User: A phenylalanine stands out among the aliphatic and polar side chains of a helical site on FliS, the flagellar secretion chaperone from Aquificota. I want to compare nanobody variants against this site.

Target: MTNPYSAYENNYTQIESKEDLLIKTYEEILSLLNIAKFALQENDIKTKAESITKITDAILVLKASLDKESGREIAENLDKLYDFCIEELLKANTLNKEEHIQNVIEVLTPIYEGFKEARKNLNENR

Starting nanobody: QLQLVESGGGLVQAGGSMRLSCAASRNILIYEMGWHRQAPGKQRELVAKILVGATDYADSVKGRFTISRDNTKNTVYLQMNSLKVEDTAVYYCAARDLISLESYWGQGTQVTVSS

A model of the two together, with the target as the first chain:
């Protein structure tokens, strides 16, 4: 299995590994997605907008952190998937339709699980 | 494992149209979905692929075939118009996991174009 962490630059601090920072970022994004979905269901426009803005900013950071030279195909694939997520978040925010938030959850959840599994395998080999 | 089941193949006269379907066992948003074909005595070749709004086609089918998807049904379609005898092949649905880069294949469906 190709190491999916090669898709990201090695600019992380000595205190926190690239793998741990990516996992924490995904967990925060997924938590905020559930908050935004709940806010839409409750017609809480302020919480919805604030959550979507935070999610979008975090995805833009993930996109900007991609290293397409070392990550090659995986980094290019993630770039396209992040663009899709940003487009869906804009639709969720402007149209107030929960389905667009769900689409982002459906994309990011399996990616998150893949990174978790890859981290587990890397730690076991050390 | 992702499972893929093709349907919609059969016999059609040249100039006719046919639509193939590929049902996936789970959500397909994170997969590059595609159709490939293998004519008798030839190597399997890419026909069309789709990834989150981007499509790509083999030169031999551009303008005649359209790939699309319905994410609510976990289904990918290949609309084939202006069919030619040389389009006769077994058509396979494929999915490529964008992270693991592993591929999954259906069993194939026969398309026969008669003159």

Reply: The structures and binding effects here all come from computation, and none is an experimental finding. Each trial mutates the binder and is compared with the running best, initially your starting sequence.

User: Binder I99, in CDR3, rests against target L78. What does I99M do?

Reply: It is predicted to be harmless, ranking about level, so the running best stays. Methionine trades L78 for target I111 and F115, perhaps an even exchange of hydrophobic contacts.

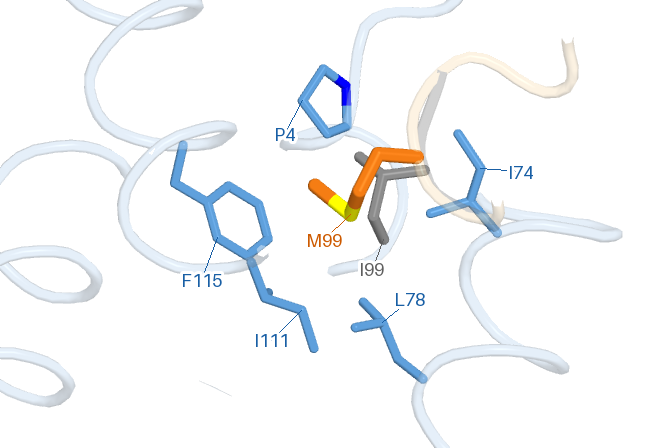
I99M near target L78, I111 and F115, with the old side chain gray, the new one orange and target residues blue. In every panel, a dashed line is a polar contact in that particular model; the discussion ignores those that don't recur across predictions.

User: In CDR2, V52 touches target F84. How about V52P?

Reply: This too is predicted to be harmless, and is not kept. Proline meets target L81, F84 and V107. Binder L29 leaves target F84 and N103 for E106, while binder I30 gains target I111, so gains may offset losses.

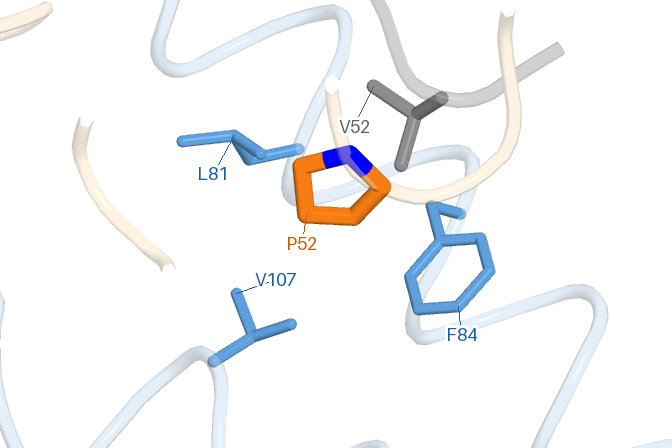
V52P beside target L81, F84 and V107.

User: N27 in CDR1 touches target E106. L98 contacts target N77 and L81, and its backbone hydrogen-bonds to N77. What about N27F with L98W?

Reply: The pair is predicted to be harmful. Neither new residue can be placed reliably, so crowding by the rings is only a guess.

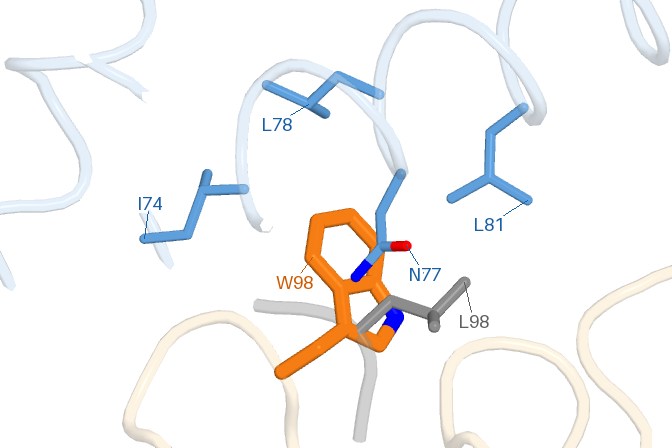
L98W among target I74, N77, L78 and L81.

User: Suppose V52P, at the contact with target F84, comes with L101R, whose leucine lies against target E73 and I74?

Reply: Harmful, the prediction says, with no dependable geometry. Since V52P alone is neutral here, suspicion falls on arginine or the combination.

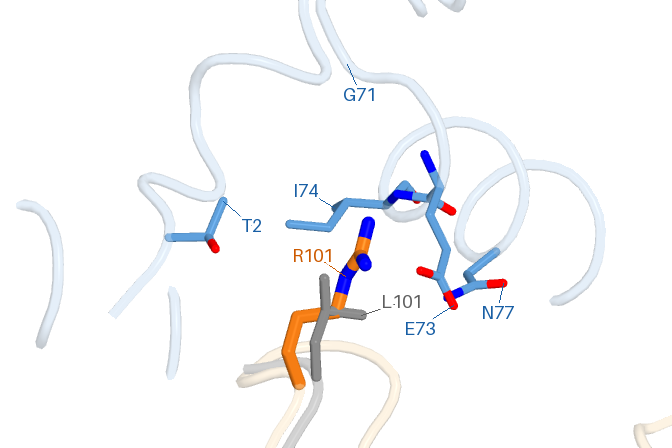
L101R laid onto the earlier design's pose, near target E73, I74 and N77.

User: D97 in CDR3 has no stable contact with the target. What happens with D97N?

Reply: It is predicted to be very helpful and becomes the running best. Asparagine makes no stable contact either, so contacts do not explain it. Removing the negative charge might favor the loop's bound shape or ease its approach to an acidic surface.

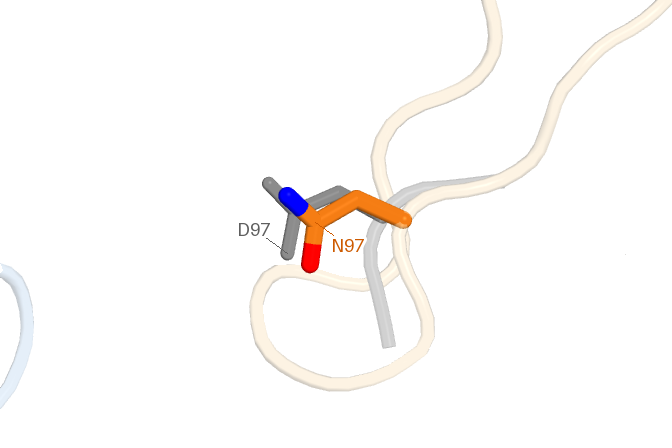
D97N, with no target residue close enough to draw.

User: R96 forms a salt bridge with target E73. And R96G?

Reply: That mutation is predicted to be harmful. Glycine no longer reaches the target, and the lost charge pair is the likely cost.

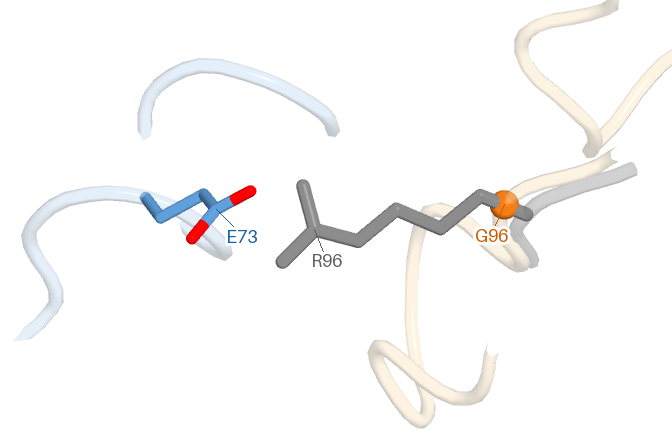
R96G beside target E73.

User: S100 has no regular partner, while L101 touches target E73 and I74. How do S100E and L101I fare together?

Reply: They are predicted to be very harmful, and their placement is uncertain. Added negative charge or altered branching could be responsible, but the trial cannot separate them.

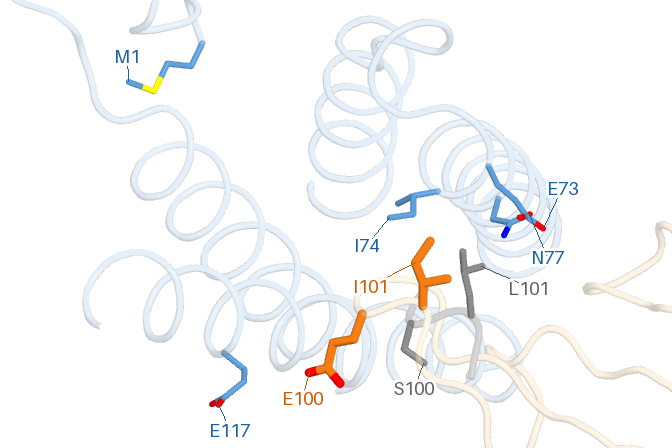
S100E and L101I near target E73, I74, N77 and E117.

User: N27 touches target E106, and V52 now meets target L81 and F84. What of N27K plus V52F?

Reply: The combination is predicted to be strongly harmful. No trustworthy arrangement emerges, so the contacts offer no explanation.

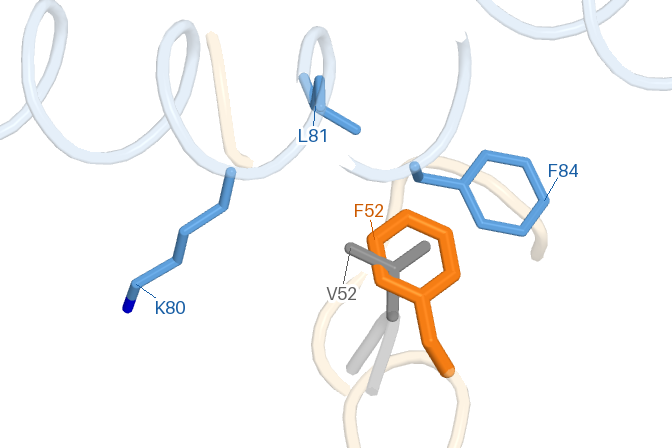
V52F near target K80, L81 and F84.

User: In CDR2, L51 leans on target K80, and G53 has no lasting contact. What do L51Q and G53D do?

Reply: They are predicted to be helpful, and both join the running best. Glutamine only grazes K80, and aspartate sits near the like-charged target E87. These contacts do not account for the gain, and neither mutation can claim it alone.

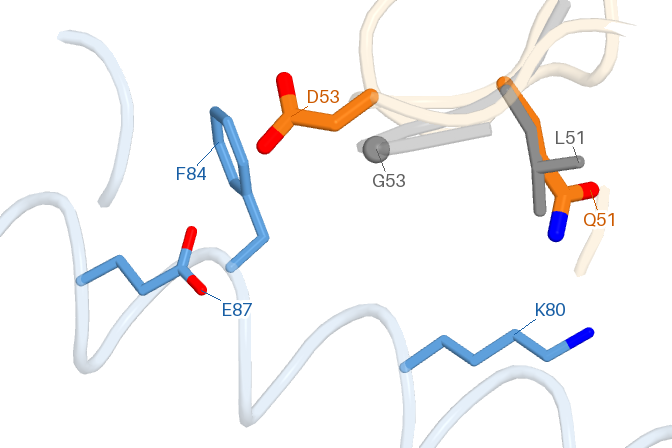
L51Q and G53D near target K80, F84 and E87.

User: L29 in CDR1 nestles against target F84, N103 and V107. What about L29M?

Reply: It is predicted to be harmful. Yet methionine keeps those partners and adds target E106, binder N27 hydrogen-bonds to that glutamate, and binder I30 reaches target I111. The extra contacts leave the loss unexplained, though a more flexible side chain may cost more to hold still.

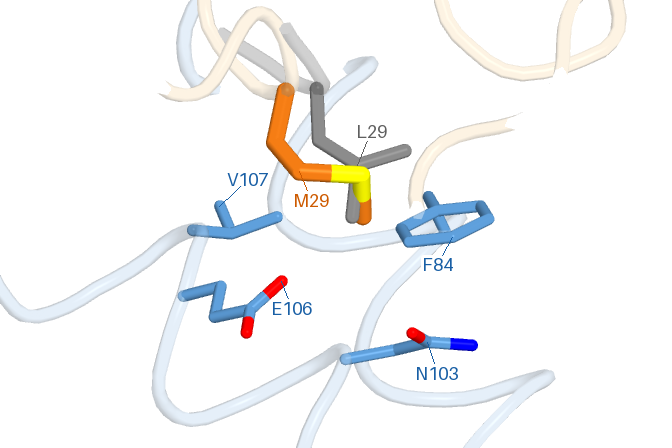
L29M among target F84, N103, E106 and V107.

User: And L29N, replacing that same leucine?

Reply: The predicted effect is very harmful. Asparagine touches target E106 and V107 and hydrogen-bonds to the E106 backbone, but loses F84 and N103. Binder I30 gains target I111 and binder D53 escapes target E87, apparently too little to repay the lost hydrophobic packing.

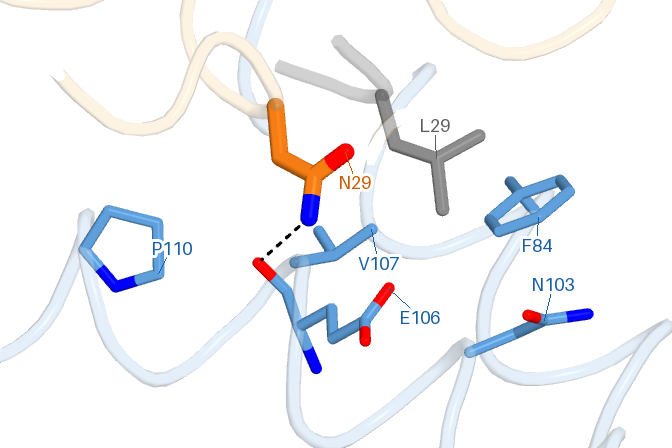
L29N near target F84, N103, E106 and V107.

User: With N27 against target E106 and R96 paired with target E73, what follows from N27Y and R96K?

Reply: Together they are predicted to be very harmful. Tyrosine still touches E106 and lysine keeps the salt bridge, so the contacts reveal neither the cause nor the culprit.

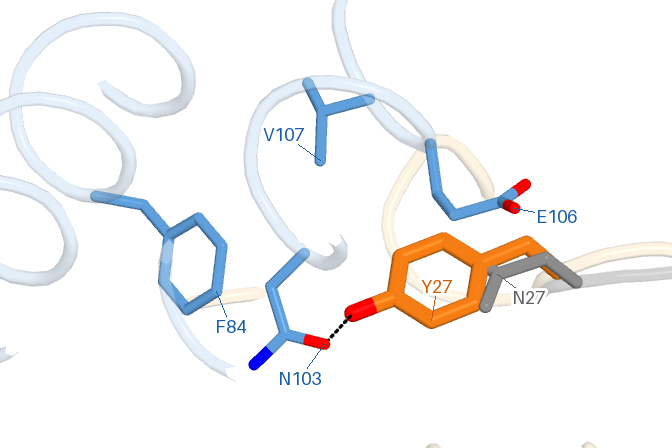
N27Y near target F84, N103, E106 and V107.

User: A54 in CDR2 makes no consistent contact. What does A54G do?

Reply: It is predicted to be helpful and is carried into the running best. Glycine has no partner itself, but binder D53 leaves target E87 to pack and form a salt bridge with target K80, and binder V52 regains target L81. A more permissive backbone probably lets these neighbors settle.

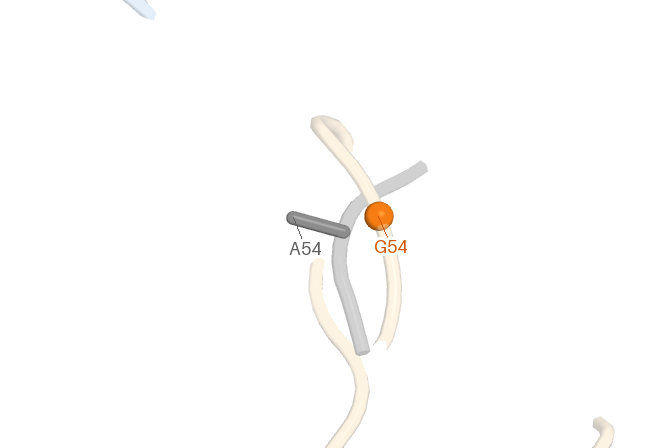
A54G, with no target residue near enough to show.

User: So V52 touches target L81 and F84, and D53 pairs with target K80. How about V52M with D53T?

Reply: This pair is predicted to be strongly harmful. Methionine keeps both partners, but threonine loses K80. Binder L29 also loses target F84, and binder I99 loses a contact it now has with target I111. The broken salt bridge plausibly contributes, as might methionine's length.

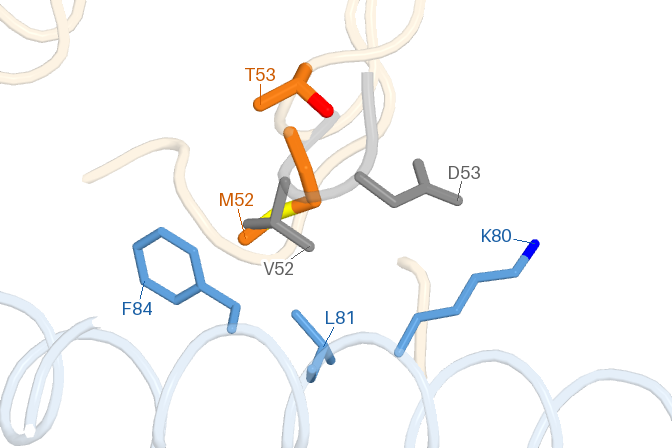
V52M and D53T beside target K80, L81 and F84.

User: L98 lies against target N77 and L81, and L101 against target E73 and I74. What about L98V with L101I?

Reply: Very harmful, by prediction. Valine keeps its packing and backbone hydrogen bond with N77 but misses L81. Isoleucine merely brushes E73 and N77, and binder I99 loses target I111. Branching next to the backbone may suit one or both positions poorly.

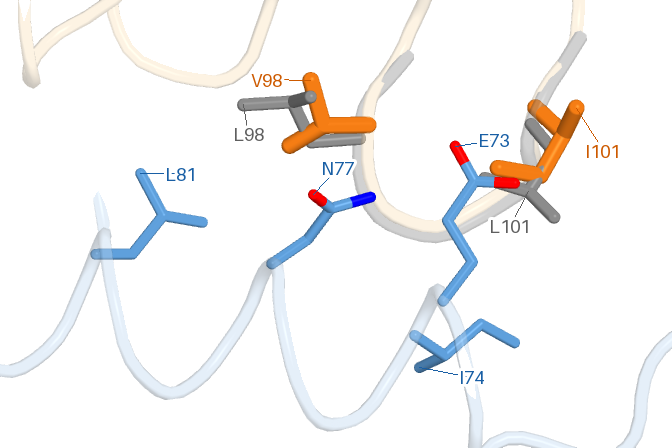
L98V and L101I near target E73, I74, N77 and L81.

User: What does V52P do in the present running best, where valine contacts target L81 and F84?

Reply: Here it is predicted to be very harmful. Proline only skims L81 and loses F84. Since the same mutation is neutral in the starting design, its rigid ring may conflict with the altered CDR2.

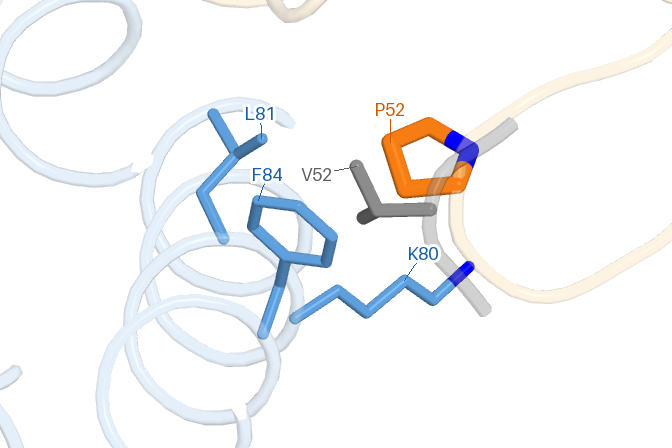
V52P near target K80, L81 and F84.

User: And L98F, at the leucine touching target N77 and L81?

Reply: It is predicted to be very harmful. Phenylalanine retains both contacts and the backbone hydrogen bond, but binder D53 loses its salt bridge to target K80, and binder I99 loses target I111. The larger ring may push the surrounding interface out of register.

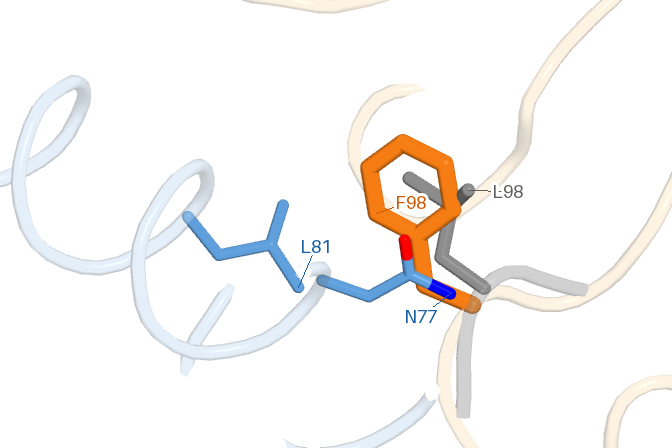
L98F beside target N77 and L81.

User: Which design ranks highest overall?

Reply: The one carrying L51Q, G53D, A54G and D97N, which is predicted to bind far better than the start and has a confidently modelled interface.

Final nanobody: QLQLVESGGGLVQAGGSMRLSCAASRNILIYEMGWHRQAPGKQRELVAKIQVDGTDYADSVKGRFTISRDNTKNTVYLQMNSLKVEDTAVYYCAARNLISLESYWGQGTQVTVSS

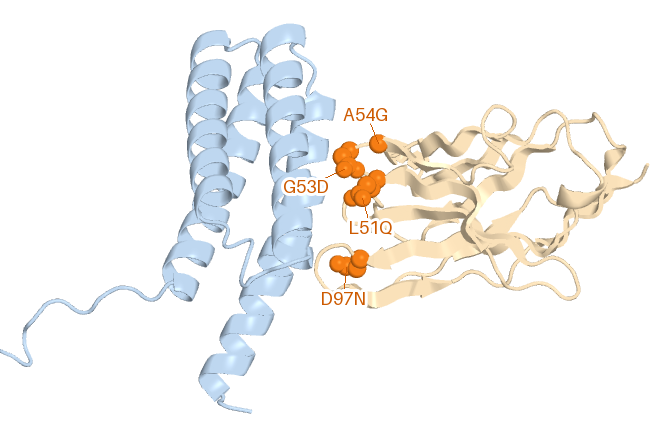
The final complex, with the target pale blue, the binder pale orange and side chains that differ from the start as orange spheres.

User: What does this target want from a binder?

Reply: The predictions favor closely fitted aliphatic side chains along its helices. Binder L29 covers target F84, N103 and V107, and binder V52 covers target L81 and F84. Binder L98 meets target L81 and N77, adding a backbone hydrogen bond, and binder L101 meets target E73 and I74. Binder I99, on target L78 and I111, tolerates methionine in the starting design, while binder I30, on target V107 and P110, is untested.

Around that core, they favor salt bridges from binder R96 to target E73 and from binder D53 to target K80. Two binder positions matter without steady contact: glycine is preferred to alanine at 54, and asparagine to aspartate at 97.

They disfavor methionine or asparagine at binder position 29, glycine at 96, an aromatic ring at 98, and proline at 52 once the other mutations are in place. Extra contacts alone do not ensure better predicted binding.